Minibinder variants against an Actinomycetota DinB family protein

The binder covered an arginine-rich surface of a DinB family protein from Actinomycetota, where two helices and nearby loops set positive charges among patches of leucine, proline and alanine. All structures and binding effects here are model predictions, and experiments might show something different.

Target sequence: MTLSNDCEACGFVDEAVTMDDAVVALRGFGRRYRAPLTRFLPGEDGDVVLRERPAPGVWSALEYAAHVGEVFRWYDEWVRRSLEEDDPVIDAPTPDEAAEEGRYNEGDPGAVADAIAAHAEVLAATFEGVAAEHWQRCHIRRGQRRSVLFTARRAVHEGNHHLLDIGRGMRAVRLRARGTGS

Starting binder sequence: MSEREEKLEYGLDLAENRAYEYGEVNQKHLSKLLKKLKPDLEKFMDENDYDEDSVYEFVDEFVEEYFE

Modelled complex:
Amino acid sequence: MTLSNDCEACGFVDEAVTMDDAVVALRGFGRRYRAPLTRFLPGEDGDVVLRERPAPGVWSALEYAAHVGEVFRWYDEWVRRSLEEDDPVIDAPTPDEAAEEGRYNEGDPGAVADAIAAHAEVLAATFEGVAAEHWQRCHIRRGQRRSVLFTARRAVHEGNHHLLDIGRGMRAVRLRARGTGS
Amino acid sequence: MSEREEKLEYGLDLAENRAYEYGEVNQKHLSKLLKKLKPDLEKFMDENDYDEDSVYEFVDEFVEEYFE
């Protein structure tokens, strides 16, 4: 078995992502996330589409989006610490804990879209400013050493993957709404 | 960025979101759809008084037909 960070579900190819690719991708997520958060089909209740969870144990579209915005903010903090400290240990909540504590499903969709754009830009600028000899500096998260380059690739994967989660979840919610209202 | 460029990008982003509703579509499939969509959307925008609603409707219909 190879140790691959690739994702067949979303088509992500980890080793294909350079640091420059990551910077470009991060600067595109604000636009890509704003569309599903702010635009709905004619006659559609946007609150239902965004906030209804498609199944037990599956986040709503809004929760996935808020998570992405927070991931970009977290990664910026962790990367900057790794540039100032040797192997800092990160003690942060799990994604589910953060979503519950932050009440992600009660957020404003426009504000979430703005946060994604802002946090992605800050993170992109951080990565853009890291000299190549420092790309192998690490932080420790849950016993795993994660380099700056690994974190950049992970950020791109998170952003790409959760757009897929959002689209598939919205489909399930929209189908349920049509069955209820037809 | 011009208004036209902004609406074109908006349409392509909508297409991505709509395409992901078709469960077996991912990043690998999206490029092919967008290559076909972009020139048709550009032609629509050149021939019509476009706004966000008309771009949305064009893209929605295009994606639905693409996966028909």

The 68-residue binder met this surface mainly through helix 1, with support from the following loop, the start of helix 2, and helix 3. Each variant was made from and compared with the reference, meaning the best design up to that point.

1. N26T, in the loop after helix 1, was predicted to bind worse. The asparagine had rested against target C10, and the variant could not be placed reliably on the target. Threonine branches close to the backbone, which may have suited this loop poorly.

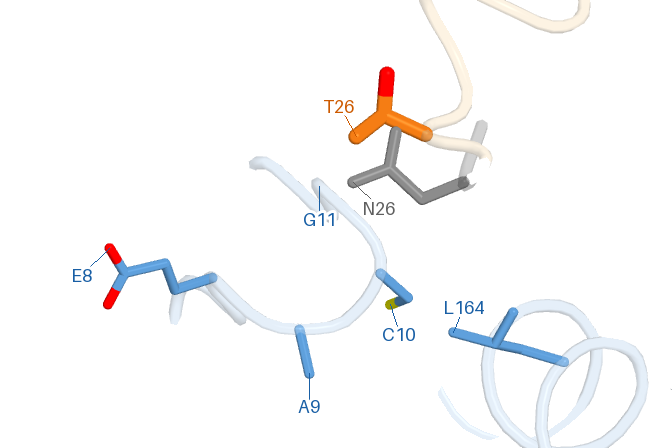
N26T near target C10 and L164, with the old side chain in gray, the new one in orange and target residues in blue. Throughout, dashed lines are the polar contacts of just the one model drawn; some don't hold up in repeat predictions, and the text doesn't count them.

2. E9R/R18M/Y20D/E24V, spanning helix 1 and the loop, underperformed badly in silico. Y20 had packed against target L163 and L164, while E9 and E24 had only grazed target R31 and R168, respectively. No dependable complex emerged. Any relief from removing R18's positive charge near target R174 was perhaps outweighed by putting an acid beside two leucines, though the edits were not separated.

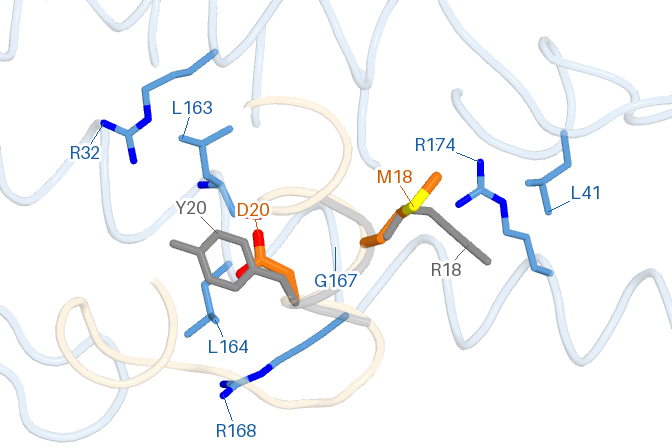
Y20D and R18M laid onto the earlier pose, with target L163, L164 and R174.

3. E16H, in helix 1, reduced predicted binding. The glutamate had formed a salt bridge with target R32, and the variant's binding mode was uncertain. A mostly uncharged histidine presumably gave up that pairing without offering enough in return.

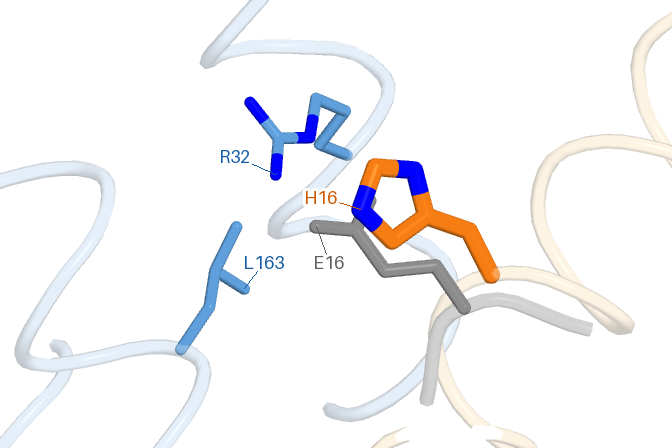
E16H with target R32 and L163.

4. N26I was predicted to be strongly deleterious. It replaced the loop asparagine beside target C10 and left the binder without a convincing placement. Both threonine and isoleucine had now fared worse here, suggesting that the loop favored asparagine's backbone flexibility or polarity over a β-branched side chain.

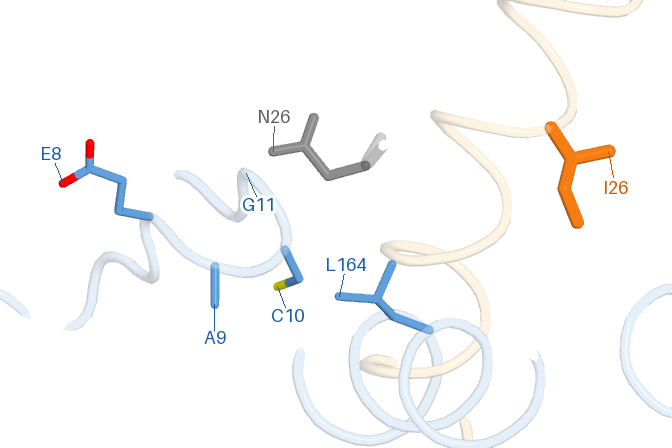
N26I superimposed on the earlier pose, near target A9, C10 and G11.

5. D13Y, in helix 1, underperformed in silico. The aspartate had lain against target R31 and R32, making a salt bridge with the former. A bulky neutral ring was probably a poorer match for these arginines, although its own contacts could not be established.

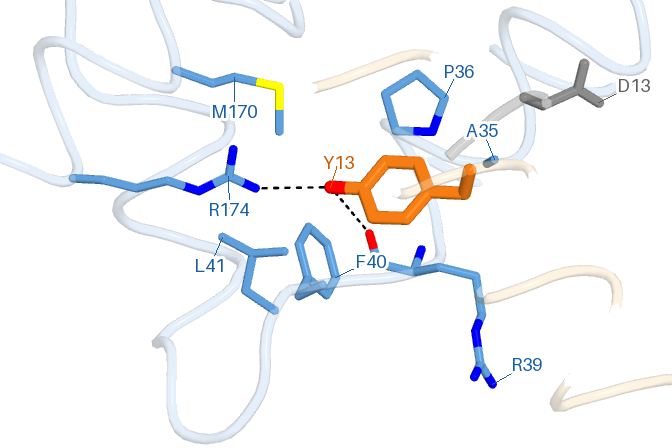
D13Y with target A35, P36 and R39.

6. With E9Q/Y10E/E16D/Y20E, all in helix 1, predicted binding was reduced. The edits removed the tyrosine hydrogen-bonded to target R39 and the one covering target L163 and L164. They also shortened the acid paired with target R32 and neutralized the one at the edge of target R31. With no trustworthy structure, the loss could not be assigned, but extra negative charge was evidently not sufficient on this basic surface.

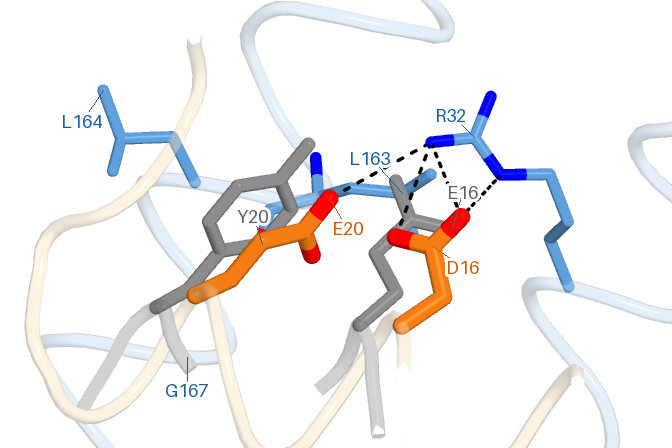
Y20E and E16D with target R32, L163 and L164.

7. V25Q, in the loop, was predicted to be deleterious. The valine had only brushed target L164 and R168, and the glutamine could not be positioned with confidence. Such light contacts did not explain the result.

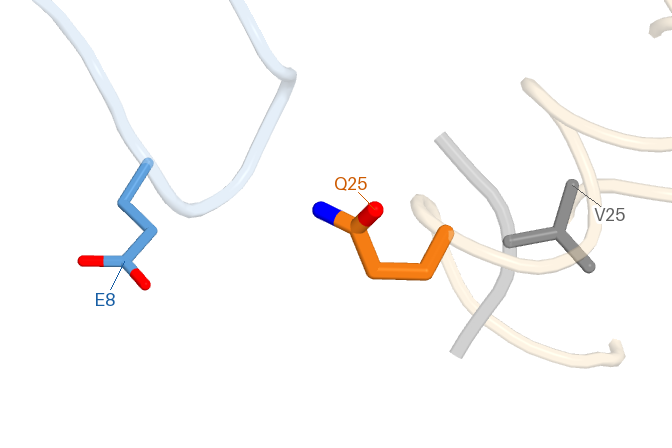
V25Q laid onto the earlier pose, with target E8.

8. Y20H/G23D/Q27N/D53S was predicted to bind worse. Y20 had covered target L163 and L164, and D53 in helix 3 had paired with target R39. G23 and Q27 had used their backbones to hydrogen-bond with target R168 and C10, respectively. The new arrangement was unresolved, so reduced nonpolar packing, a stiffer loop and the missing salt bridge all remained possible causes.

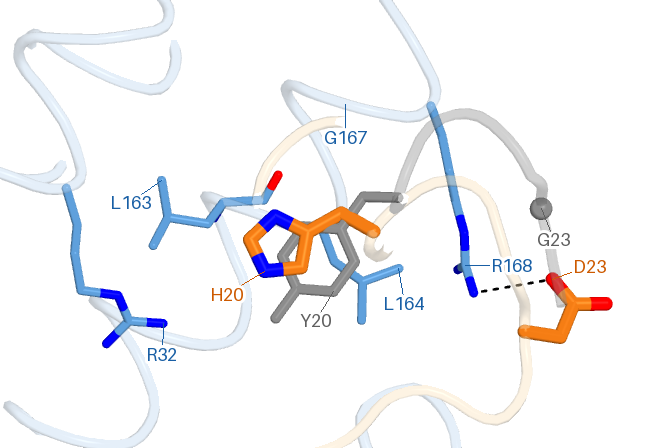
Y20H and G23D with target L163, L164 and R168.

9. E21D, near the end of helix 1, lowered predicted binding. The glutamate had lain along target R171, made a backbone hydrogen bond to it, and reached target R174 for a salt bridge. Aspartate kept the charge but was one carbon shorter, so reach may have mattered, though no reliable structure was available to check this.

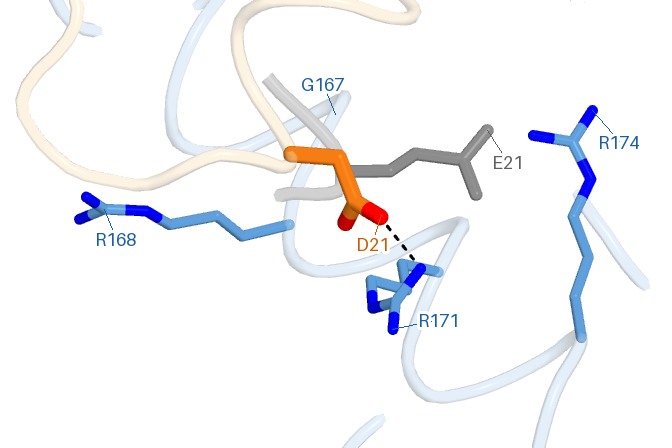
E21D with target R171 and R174.

10. Y56D, in helix 3, underperformed the reference in silico. The tyrosine had spread across target R39, F40 and L41 and hydrogen-bonded to the backbone of the last. The variant had no well-defined placement. A small acid probably could not replace the ring's broad contact with this target loop.

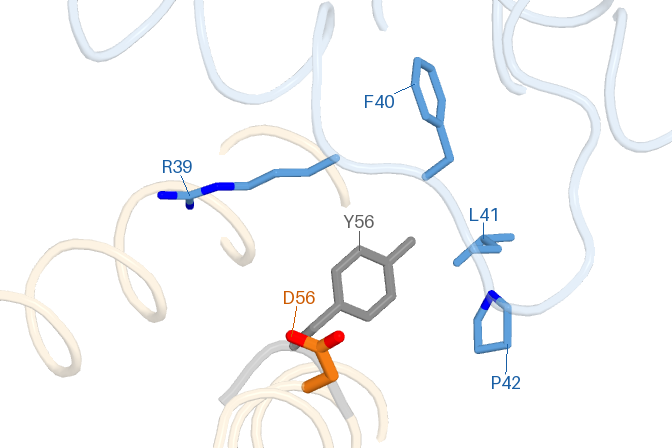
Y56D beside target R39, F40, L41 and P42.

11. Y10Q, in helix 1, was predicted to bind better. The tyrosine's hydrogen bond to target R39 gave way to glutamine packing against the same arginine. Binder L14 gained contact with target A35, and binder E52 gained packing and a backbone hydrogen bond with target R39. The benefit may have come from these neighbors settling closer. Y10Q replaced the starting design as the reference.

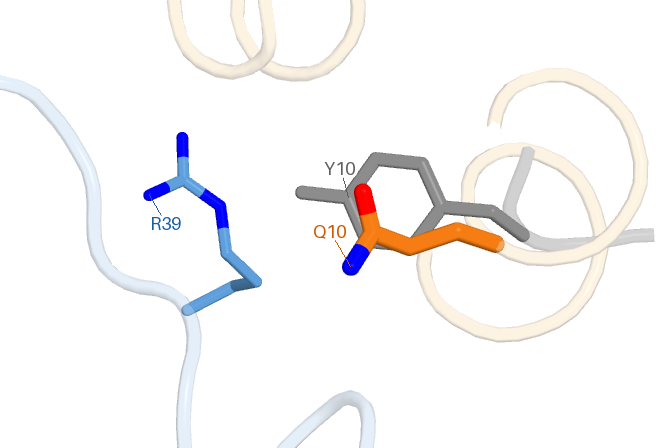
Y10Q with target R39.

12. Q27E, at the start of helix 2, was predicted to bind worse. In the new reference Q27 had no persistent target contact, whereas the glutamate lay against target R32 and the binder shifted. Binder D13 and E16 gained salt bridges with target R39 and R31, respectively, and V25 gained a backbone hydrogen bond to target R32. However, E9 and D13 stopped packing against target R31, and L14 left target A35. Those losses apparently outweighed the gains in this background.

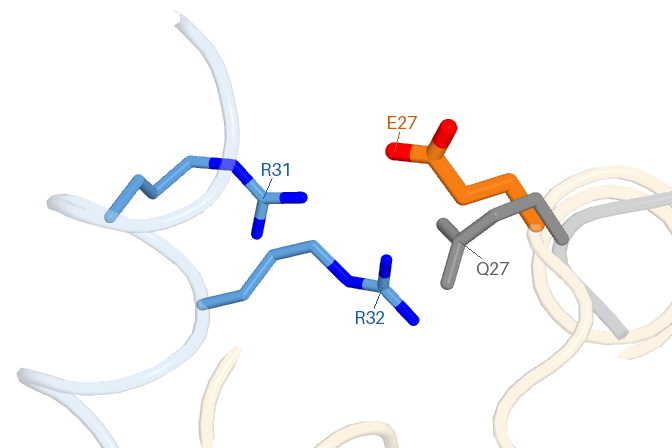
Q27E with target R31 and R32, the old binder laid onto the new pose.

13. Y20T/V25M/E52L/Y56L sharply reduced predicted binding. Y20 and V25 had together covered target C10, L163 and L164. In helix 3, E52 had formed a salt bridge with target R39, while Y56 had packed along target R39 to L41 and hydrogen-bonded to target R174. No credible complex was obtained, possibly because two separate parts of the interface were disturbed at once.

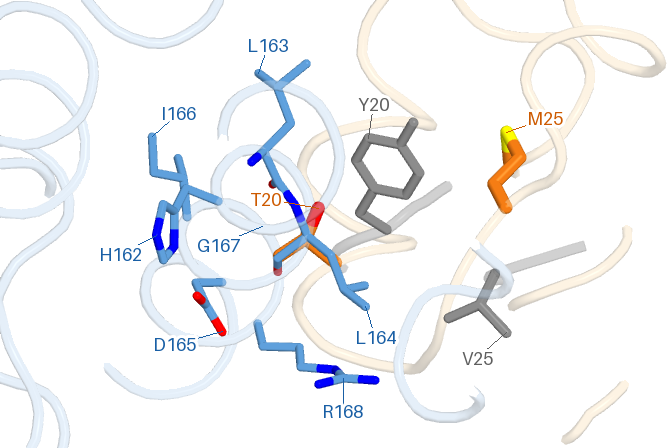
Y20T and V25M superimposed on the earlier pose, with target L163, L164 and R168.

14. L14I, in helix 1, was predicted to be deleterious. Leucine had touched target A35 and R39, but isoleucine kept only the arginine contact, and binder E52 lost its backbone hydrogen bond to target R39. Moving the branch toward the backbone seemed to cost packing that nothing else in this variant replaced.

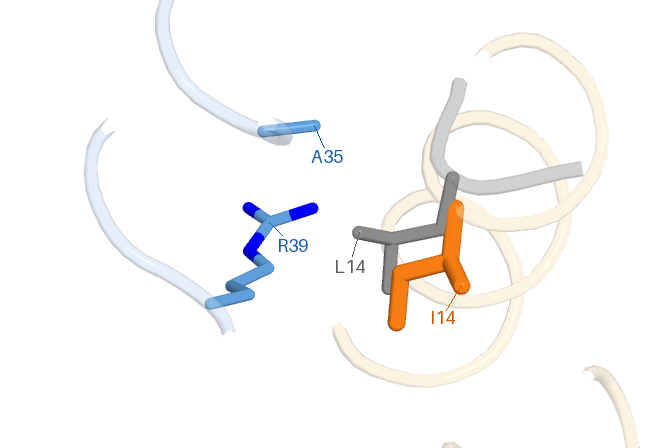
L14I with target A35 and R39.

15. D13Y/E52G/Y56I/D60K was predicted to bind far worse. It removed the acids paired with target R31 and R39, along with the ring lying on target R39 to L41, and put a lysine where D60 had touched target L41. The variant's position was indeterminate. A less negative binder plausibly suited the arginines poorly, and glycine may have loosened helix 3, but no single edit could be blamed for the size of the drop.

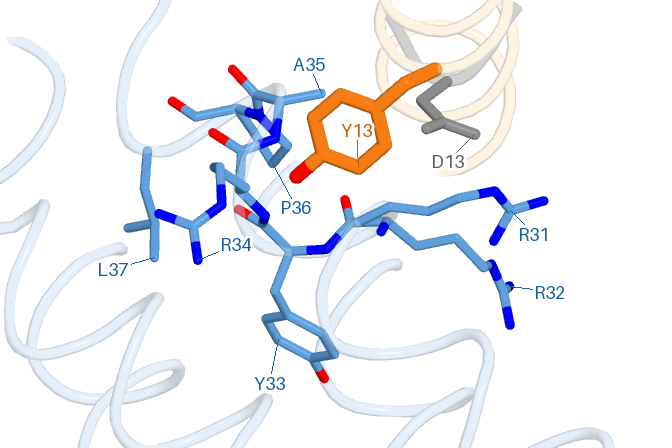
D13Y laid onto the earlier pose, with target R31, R32 and A35.

16. Q10Y/L14I/N17V/Q27E outperformed the reference in silico by a wide margin. The binder shifted, and the restored Y10 packed against target R39 while hydrogen-bonding to the backbone of target F40. I14 again touched only target R39, but V17 covered target A35 and P36, where asparagine had reached only the proline. Position 27, previously unengaged, formed a salt bridge with target R32. Binder E9 and D13 left target R31, the former pairing with target R39 and the latter resting on target A35 and R39.

L14I and Q27E had each underperformed alone, and Q10Y reversed an earlier gain. V17 may have supplied the contact with target A35 that both single variants had lost, but N17V was never tested by itself. All four edits were carried into the new reference.

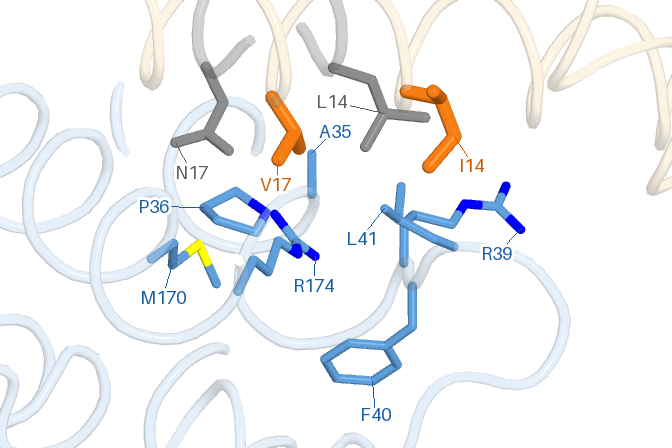
N17V and L14I with target A35, P36 and R39.

17. E16L, in helix 1, improved predicted binding. The glutamate's salt bridge with target R31 was replaced by leucine packing against target R31 and A35. Binder D13 took up a salt bridge with that arginine, while E9 lost its own with target R39. Unlike the histidine tried in the starting pose, leucine appeared to add useful nonpolar contact while a neighbor satisfied the charge. The edit was kept.

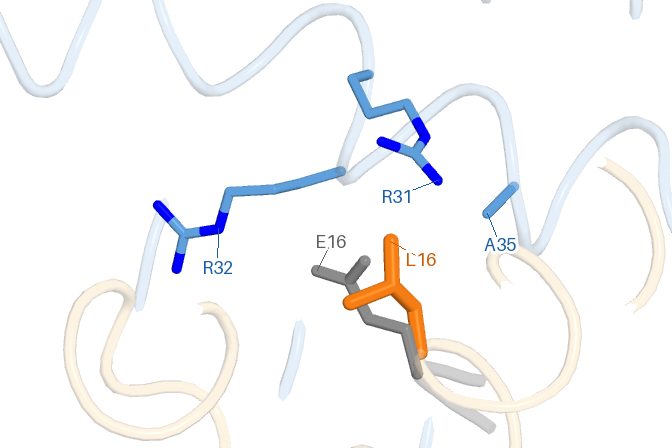
E16L with target R31, R32 and A35.

Variant 17 was the best design overall and was predicted to bind far better than the start. It carried L14I/E16L/N17V/Q27E, with position 10 back at its original tyrosine.

Final binder sequence: MSEREEKLEYGLDIALVRAYEYGEVNEKHLSKLLKKLKPDLEKFMDENDYDEDSVYEFVDEFVEEYFE

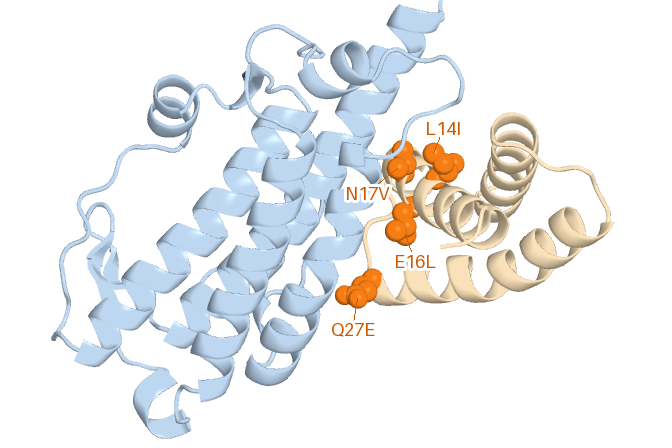
The whole final complex, with the target in pale blue, the binder in pale orange and side chains that differ from the start as orange spheres.

For this target, the predictions favored a nonpolar face on helix 1 bordered by well-placed acids. Aliphatic side chains at binder positions 16 and 17 covered target A35 and P36, with position 14 against target R39. Acids at 13, 21 and 27 paired with target R31 and R39, R174, and R32, respectively, and glutamate was preferred to aspartate at 21. Binder Y20 lay across target R32, P36 and L163, V25 covered target L163 and L164, and Y10 and Y56 engaged the target loop from R39 to P42.

The predictions disfavored β-branched residues at binder position 26, glutamine at 25, histidine at 16, tyrosine at 13 and aspartate at 56. Every variant that replaced Y20 also underperformed, though always alongside other edits. Preferences at 10, 14 and 27 depended on their surroundings: I14 and E27 were favored only in the combination that included Y10 and V17, where target A35 stayed covered.